# Reshaping a nanobody against a catfish glycine N-acyltransferase-like protein

Our target is a glycine N-acyltransferase-like protein from Siluroidei, the catfishes. The site we are looking at is built largely from loops, with pieces of helix and strand, and it mixes aromatic side chains, charges and exposed backbone.

Here is the target: MKALSKHELKKVLEVLRHYFPKSQEKPDFYRDVIIFTKDESCLRNILTRTDVLDWKQFISLSIDLQHEEMLNAVALNNGVPMNKICTSHVMSLEDPSNLPADKLSIQVSSVKESHVALINSAWKFGKGEFTEPMVRNMILNYPSCCLLDSEGQLVSWILSYASCAMGMLYTMPEHRQKGYAKALVTTMAKKLHSEGYPVYCLVEEENQLSYSLLKSLGFTMDPSYRTAWIKFN

And here is our starting binder, a nanobody: EVQLVESGGGLVQPGRSLTLSCAASGFTSNTFSMGWYRQAPGKQRELVAAIFGRRTEYADSVKGRFTISRDNAKNSIYLQMNSLRPEDTALYYCARLVLRTSGRLQLYWGQGTQVTVSS

Folding the sequences together gives this model.
Amino acid sequence: MKALSKHELKKVLEVLRHYFPKSQEKPDFYRDVIIFTKDESCLRNILTRTDVLDWKQFISLSIDLQHEEMLNAVALNNGVPMNKICTSHVMSLEDPSNLPADKLSIQVSSVKESHVALINSAWKFGKGEFTEPMVRNMILNYPSCCLLDSEGQLVSWILSYASCAMGMLYTMPEHRQKGYAKALVTTMAKKLHSEGYPVYCLVEEENQLSYSLLKSLGFTMDPSYRTAWIKFN
Amino acid sequence: EVQLVESGGGLVQPGRSLTLSCAASGFTSNTFSMGWYRQAPGKQRELVAAIFGRRTEYADSVKGRFTISRDNAKNSIYLQMNSLRPEDTALYYCARLVLRTSGRLQLYWGQGTQVTVSS
């Protein structure tokens, strides 16, 4: 594997700029971005440019933990306090084609806009009306899978963040212990792969249940690589 | 490793069209984005067009004239270039940003294909 030069790393970050919205017409909850670089000095220079991030808006970032102190300094120089939410590992699956076929009899569908309020309220990091636009953006613009009961009510779901990471995997308490989480991850991984998306997720360090599930499905990680999920505004 | 091979460049007159192709080989299953960049003599390499997920982005200078597309079965991307102008003259590179199993991104480049627009 070839090590990236400083010039090559700048080009990686320029590609990542296309995940930043250029329009300010709506709330900015769709600015959920993951930053993977190890070159801290290059990253700092790019983040200090006024045309990369709009520090007056809501910003949600996942970043290599080693850059936390630098990011805080850049944010403070822009007058914005940093709010660290959690630390996670990146778990990925290169080829989901060999995942076992799902044998569940329950209907699999995509999540709809009518589900925004329920999903937002069930989300561990949900903050009512503050986070609802982010959930709406995820549902309207990115892949999702859910399970519905015979009356069409949500039983379990999984979404994609703007970063393409899978997340918000949830099963209603009365429907747990039926293999639904495994079925949804399997279905979603195959869907993402067939549509040309990467297959990965961020798993909180203390979340052994999600780690065990993903590992059983062949997801892998580098234990030394940790990310921080950080919010501004 | 991932290898990217561009083709389809050449010499054309202004107003004409070209289609560039980029075939990928090796490991590409976890690609974040793929796209086309160009570098004219004495200038910095600039983004022309990119695909990420279901979305496409274009440089302002090529919007309406260039179209990026992909064929996942052939592990290829294309750049349809219409209404070519002399200022489109450049070495055109394809690029892929791939998520490795370590959870880290790796950027891969092709060697480039020359497009020359001259009367």
């Amino acid at each position: 594997m070839k090590a990236l030069s400083k010039h090559e790393l700048k080009k990686v970050l320029e590609v990542l700029r296309h995940y930043f919205p250029k329009s300010q017409e709506k709330p900015d909850f769709y600015r959920d971005v993951i930053i993977f670089t190890k070159d801290e000095s290059c990253l700092r220079n790019i983040l200090t440019r006024t045309d990369v991030l709009d520090w007056k808006q809501f910003i949600s970032l996942s970043i290599d933990l080693q850059h936390e102190e630098m990011l805080n300094a850049v944010a403070l120089n822009n007058g914005v306090p940093m709010n660290k939410i959690c630390t996670s590992h990146v778990m990925s699956l290169e080829d989901p084609s060999n995942l076992p076929a799902d044998k569940l009899s329950i209907q699999v569908s995509s999540v709809k806009e009518s589900h925004v309020a329920l999903i937002n309220s069930a989300w561990k990091f949900g903050k009512g009306e503050f986070t609802e636009p982010m959930v709406r953006n995820m549902i309207l613009n990115y892949p999702s899978c859910c399970l519905l009961d015979s009356e069409g009510q949500l039983v379990s779901w999984i979404l994609s963040y703007a970063s393409c990471a899978m997340g918000m995997l949830y099963t209603m308490p009365e429907h747990r212990q039926k293999g639904y989480a495994k079925a949804l991850v399997t279905t979603m991984a195959k869907k993402l792969h067939s549509e040309g998306y990467p297959v990965y997720c961020l798993v909180e360090e203390e979340n052994q249940l999600s780690y065990s599930l993903l590992k059983s499905l062949g997801f892998t990680m580098d234990p030394s690589y940790r990310t921080a999920w950080i919010k501004f505004n | 490793e991932v290898q990217l091979v561009e083709s389809g460049g050449g010499l054309v007159q202004p107003g004409r069209s070209l289609t560039l192709s980029c075939a990928a080989s090796g490991f590409t299953s976890n690609t974040f984005s793929m796209g086309w960049y160009r570098q004219a003599p004495g200038k910095q390499r600039e983004l022309v067009a990119a695909i990420f997920g279901r979305r496409t982005e274009y440089a302002d200078s090529v919007k309406g004239r260039f179209t990026i597309s992909r064929d996942n079965a052939k592990n290829s991307i294309y750049l349809q270039m219409n209404s070519l102008r002399p200022e489109d003259t450049a070495l055109y590179y394809c690029a892929r940003l791939v998520l490795r199993t370590s959870g880290r991104l790796q950027l891969y480049w092709g060697q480039g294909t020359q497009v020359t627009v001259s009367s």

Numbering runs sequentially along each chain, without an antibody scheme. Every structure and outcome we discuss is a computed prediction, plausible but untested by experiment.

At the outset, the binder's CDR1 loop meets target L93, E94, F36 and the stretch from P198 to Y200. In CDR2, R54 forms a salt bridge with target E195, while CDR3 rests L99 and L105 against target F36. Each variant is made from the best design so far, which we call the template, and compared with it.

## V98→T + R104→S

We begin in CDR3. V98 has no lasting contact with the target. R104 lies against target Y225, with its positive charge near that of target K38.

The predicted effect on target engagement is an improvement, and this variant becomes the template. T98 still makes no steady contact, and S104 only grazes target K38. The binder shifts: T28 and S29 gain contacts with target E94, and S29 with target H193, while N30 lets go of target P198 and V199, and T101 leaves target E94. Relief of charge repulsion is a plausible reason, though we cannot separate the changes.

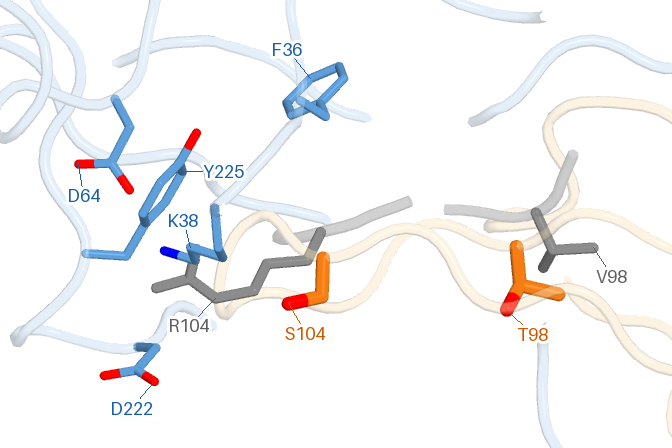
R104→S + V98→T near target F36, K38 and Y225, with old side chains in gray, new ones in orange and target residues in blue. These views use one predicted model apiece and draw its polar contacts as dashes; the text counts only contacts that most of the models share.

## L107→R

L107, in CDR3, starts out against target K11, but in the present template it has no steady partner.

Once arginine is introduced, the modelled interaction weakens sharply, and we keep the template. The binder has no reliable placement, so there are no new contacts to read. A positive charge near target K11 may be unwelcome.

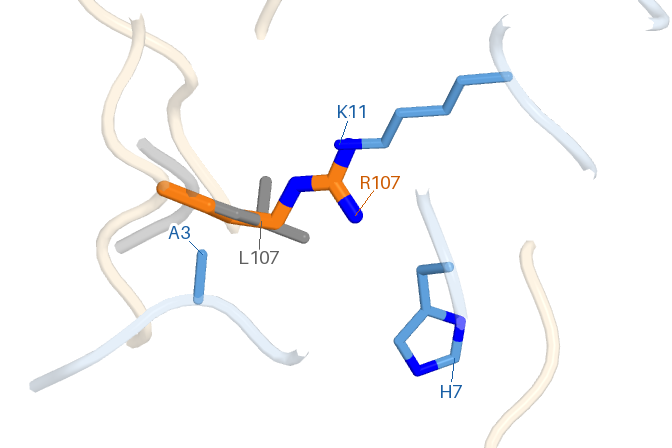
L107→R, laid onto the template's pose, with target A3, H7 and K11.

## L105→E

Nearby, L105 leans on the ring of target F36. We replace it with glutamate.

The effect on the binder's predicted hold? Much looser, with no dependable pose, so leucine stays. Covering an aromatic ring suits a greasy side chain, whereas a carboxylate would probably give up water there for little in return.

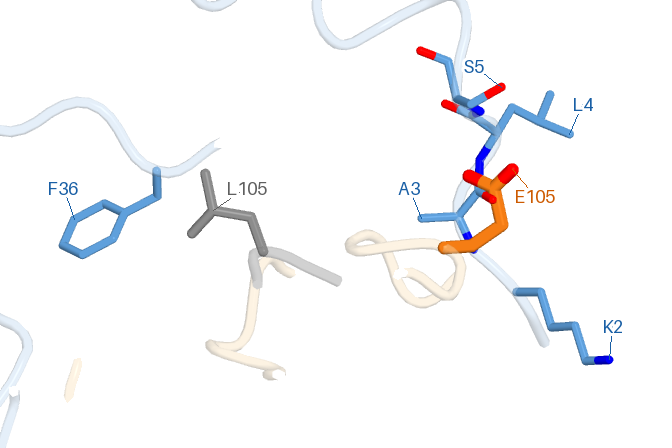
L105→E, overlaid on the template's pose, with target K2, L4 and F36.

## T28→Q + L107→Q

Now glutamine enters both CDR1 and CDR3. T28 touches target E94, while L107 has no regular contact.

After these changes, the binder is expected to hold on far more loosely than the template, and neither is kept. No convincing pose emerges. The longer side chain may fit poorly beside target E94, or position 107 may need to be nonpolar, which would also fit the arginine result.

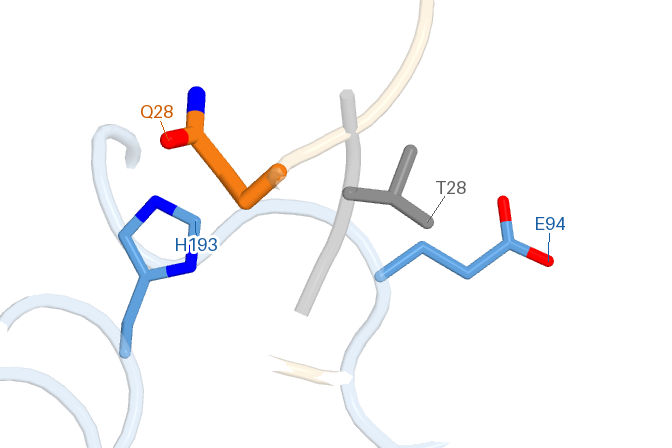
T28→Q, placed on the template's pose, beside target E94 and H193.

## F52→L

Let us turn to CDR2. F52 originally lies against target H18 and Y19, but has no consistent contact in this template.

So, leucine versus the template: the variant is predicted to bind tighter, and we carry it forward. L52 nestles against target C164, and its neighbour G53 gains a backbone hydrogen bond to the backbone of target G196. Meanwhile T28 loses its packing with target E94, and S29 with target H193. The smaller hydrophobic side chain probably lets CDR2 settle close enough for the backbones to pair.

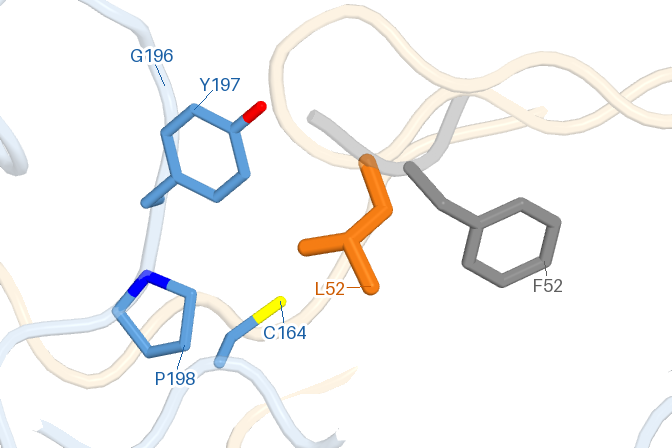
F52→L with target C164, G196, Y197 and P198.

## S29→L + T31→M

In CDR1, S29 hydrogen-bonds to the backbone of target E94 and V199, and also to target H193. T31 just brushes target Y197 and P198.

Computed engagement is greatly reduced, and the template stands. With no trustworthy pose, we can only infer why: leucine lacks serine's hydroxyl and adds bulk in a close, polar spot. The methionine could also contribute.

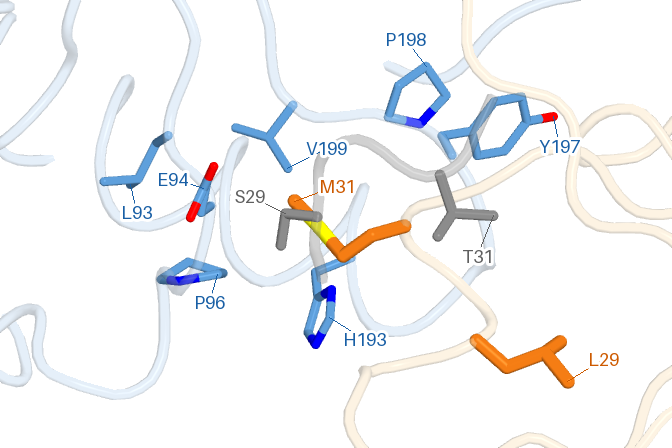
S29→L + T31→M, laid onto the template's pose, among target E94, H193, P198 and V199.

## L99→I + T101→V

Back in CDR3, L99 sits against target F36 and Y200, and T101 against target M221.

With both changes in, the predicted interaction weakens drastically, and we discard them. The binder cannot be placed with confidence. Isoleucine moves a branch toward the backbone, and valine trades a hydroxyl for a methyl group. Either might disturb the loop, so chemical similarity is no guarantee.

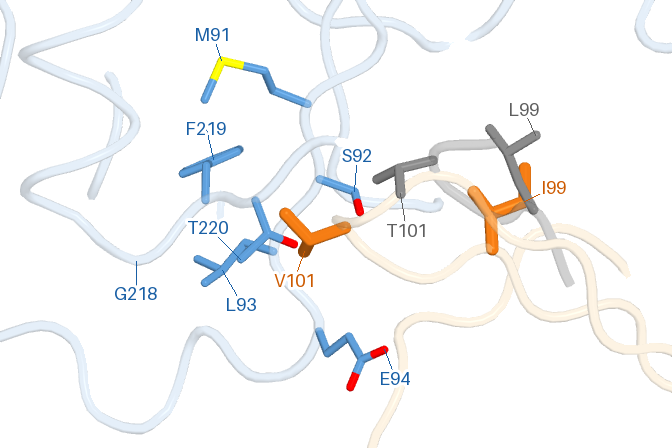
L99→I + T101→V, overlaid on the template's pose, with target S92, E94 and T220.

## S29→T + G103→A

Each of these changes adds a methyl group. S29 has its hydrogen bonds to target E94, H193 and V199, while G103 in CDR3 skims target F36, T37, K38 and Y225.

The modelled hold is far looser, and the template is unchanged. No clear pose remains. Threonine keeps a hydroxyl, so the trouble may be crowding at 29, the loss of glycine's flexibility at 103, or both.

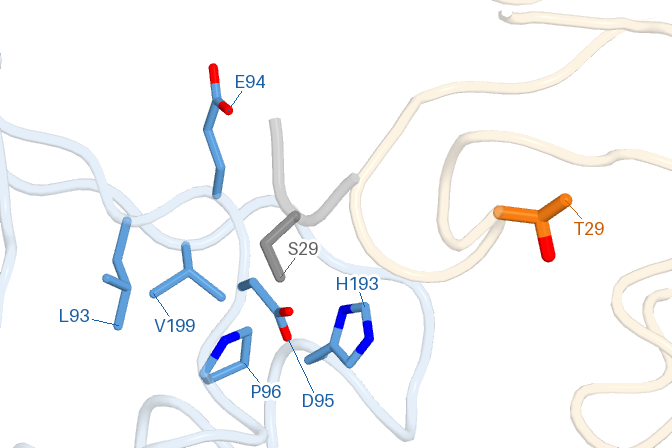
S29→T, placed on the template's pose, near target E94, H193 and V199.

## T101→R + G103→Y

T101 rests on target M221, and G103 lightly meets target Y225 and the loop from F36 to K38.

After these substitutions, the binder is predicted to grip much more loosely than the template, which we retain. We get no reliable structure, but such large side chains may well overfill the space at the tip of CDR3.

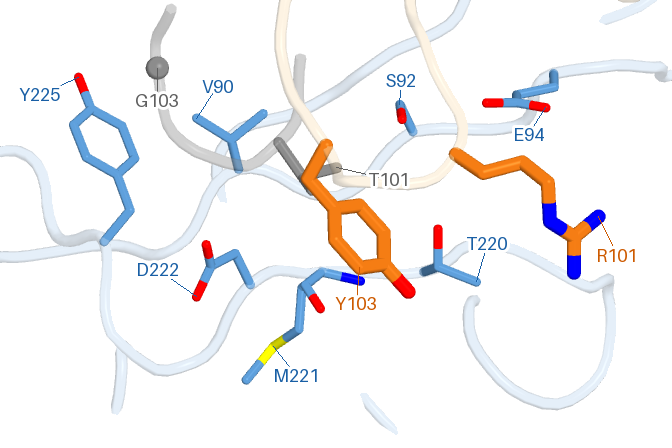
T101→R + G103→Y, laid onto the template's pose, with target M221, D222 and Y225.

## L107→R alongside L52

Arginine at 107 comes up again, now in a template where L107 lies against target L4.

Set against that template, the variant is computed to bind far more weakly, without a settled pose, and is dropped. Losing the hydrophobic contact may matter. But the same change also fares badly without that contact, so leucine may help support the binder's own loop.

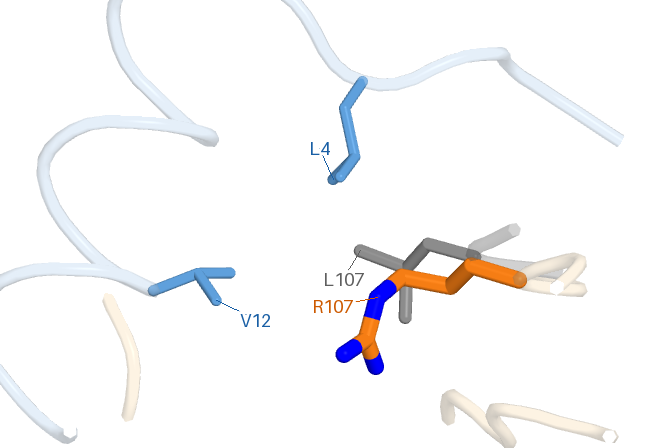
L107→R, overlaid on the template's pose, with target L4 and V12.

## G53→A + S102→T

G53 pairs its backbone with that of target G196. In CDR3, S102 hydrogen-bonds through its backbone to target K38 and touches target D222.

Predicted engagement falls steeply, and we keep neither change. There is no credible pose to inspect. Both original residues bond through their backbones, so an added methyl group at either could obstruct a close approach.

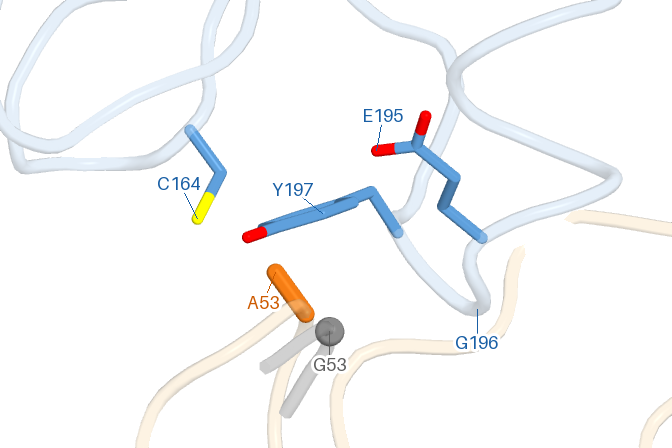
G53→A, placed on the template's pose, beside target C164, E195, G196 and Y197.

## M34→Q + E57→D

M34, in CDR1, has no persistent target contact. E57, in CDR2, only grazes target H18 and Y19.

Once these changes are made, the modelled interaction strengthens, giving us a new template. Neither Q34 nor D57 steadily touches the target, and binder R55 actually loses its hydrogen bond to target Y142. The contacts do not explain this gain.

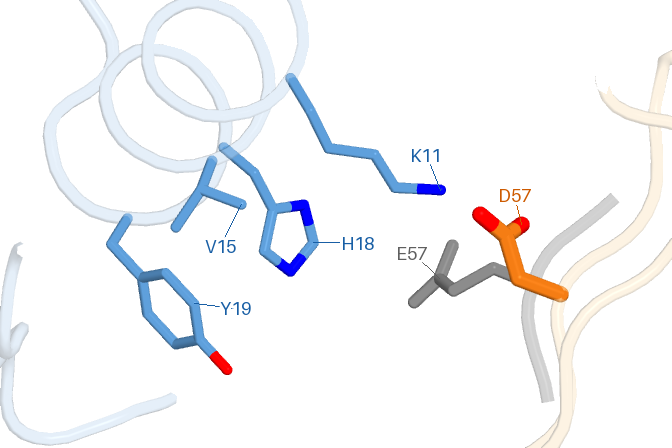
E57→D with target K11, V15, H18 and Y19.

## L52→F + D57→E

Here two CDR2 positions return to their starting residues. L52 touches target C164, while D57 has no steady partner.

The predicted hold is looser, so L52 and D57 stay. F52 still reaches target C164, and E57 forms a salt bridge with target K2, but the backbone bond between binder G53 and target G196 disappears. That mirrors F52→L and suggests that backbone pairing is worth more here than the new salt bridge, although the changes come together.

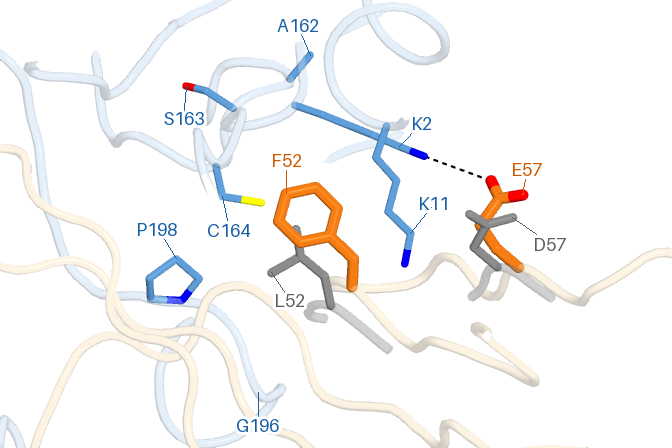
L52→F + D57→E with target K2, C164 and G196.

## T98→V + G103→E

T98 makes no lasting target contact, and G103 brushes target F36, Y225 and T37.

After these changes, the binder is expected to hold on more loosely than the template, which remains in place. E103 lies against target K38 and forms a salt bridge with it, but also approaches the negative target D222. The binder shifts, T101 leaves target M221, and S102 loses its bond to target K38. The new charge pair may cost more than it returns, though valine at 98 could share the blame.

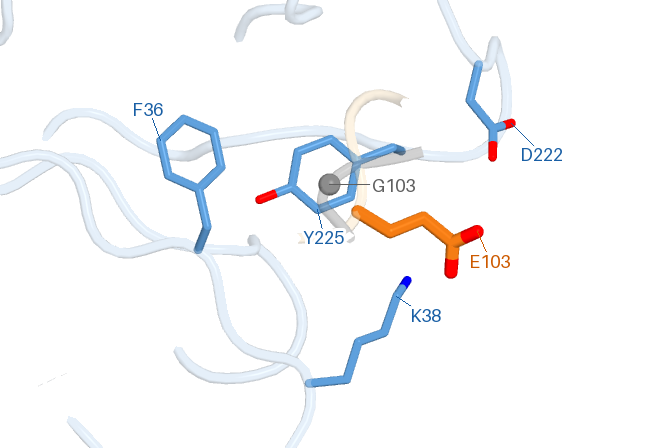
G103→E among target F36, K38, D222 and Y225.

## G53→A + T101→E

Recall that G53 bonds to the backbone of target G196 and that T101 rests on target M221.

This variant versus the template: far weaker predicted binding, no dependable pose, and nothing carried forward. Alanine at 53 is a suspect again, but it is never tested alone, and glutamate at 101 could be repelled by target D222.

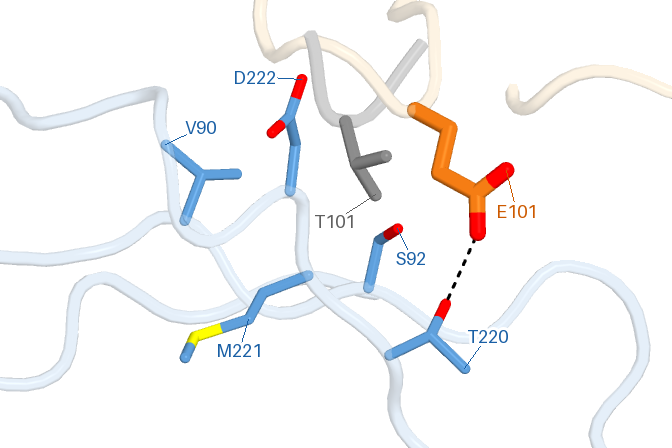
T101→E near target T220, M221 and D222.

## N30→Y + R55→F

In this template, N30 again touches target P198 and hydrogen-bonds to the backbone of target V199. R55 lies along target Y142 and bonds to the backbone of target A162.

Computed engagement is comparable to that of the template, which we keep. Y30 now rests against target S92 and E94, and F55 against target Y142. Aromatic packing seems to make up for the lost hydrogen bonds, or one change may offset the other.

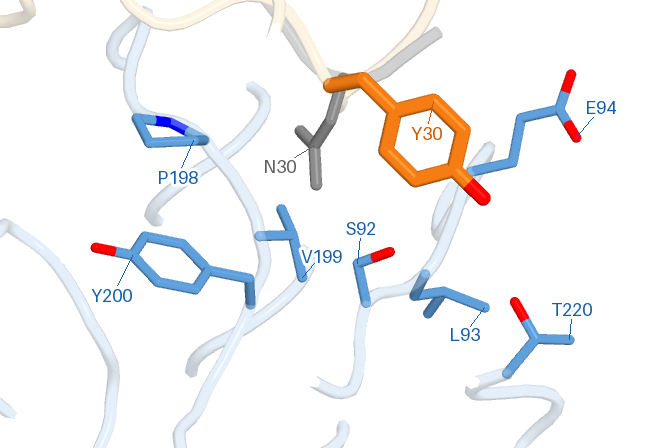
N30→Y with target S92, E94, P198 and V199.

## R100→G

R100 sits between CDR3 residues that touch the target, yet has no steady contact itself.

With glycine introduced, the predicted interaction persists essentially unaltered, and the template keeps its arginine. G100 finds no partner either, though binder R55 now meets target H18. The side chain at 100 probably contributes little.

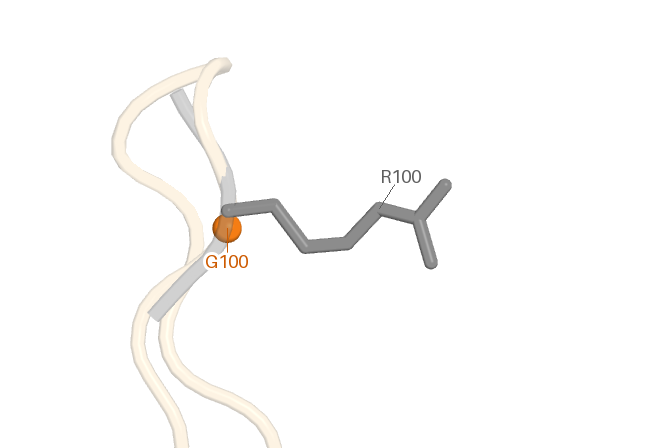
R100→G, with no target residue close enough to be drawn.

## The resulting design: M34→Q + F52→L + E57→D + V98→T + R104→S

Our best design is the template established by M34→Q + E57→D. It is predicted to bind far better than the starting nanobody, with moderate confidence in the modelled interface.

Here is its sequence: EVQLVESGGGLVQPGRSLTLSCAASGFTSNTFSQGWYRQAPGKQRELVAAILGRRTDYADSVKGRFTISRDNAKNSIYLQMNSLRPEDTALYYCARLTLRTSGSLQLYWGQGTQVTVSS

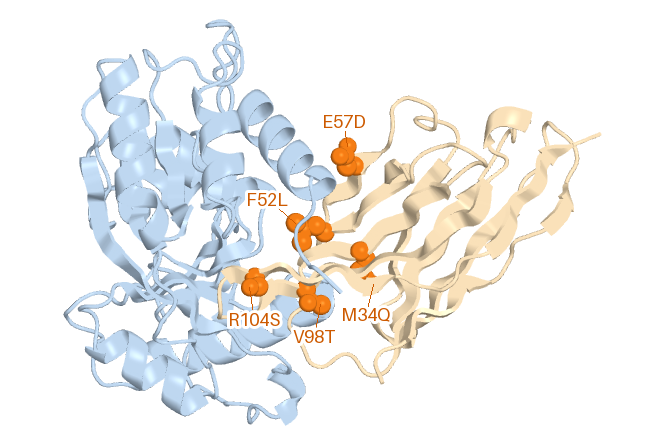
The whole final complex, with the target in pale blue, the binder in pale orange and side chains that differ from the start as orange spheres.

## What this target wants from a binder

First, the predictions favor hydrophobic cover for target F36, P198 and Y200, supplied by binder F32, L99 and L105. Leucine is also preferred at 107, although it has no steady contact in the final complex.

Second, they favor a close approach to the target's backbone from S194 to V199. Leucine at binder position 52 meets target C164 and appears to let G53 pair with target G196. Binder R54 forms a salt bridge with target E195, while N30 and the framework residues R70 and N72 hydrogen-bond along that stretch. Binder R55 rests on target Y142. Aromatics are tolerated at 30 and 55 together, as is glycine at 100.

Third, they favor small residues at the tip of CDR3, where T101 meets target M221, S102 bonds to target K38, and G103 and S104 follow. Binder Q34, D57 and T98 belong to favorable pairs of changes, but their individual roles are unknown.

The clearest things to avoid are glutamate at 105 and arginine at 107. Paired changes also argue, less directly, against enlarging binder S29, G53 or the CDR3 tip, and against placing charge near target K38 and D222. In these predictions, a new salt bridge is a poor trade when backbone hydrogen bonding is lost along the way.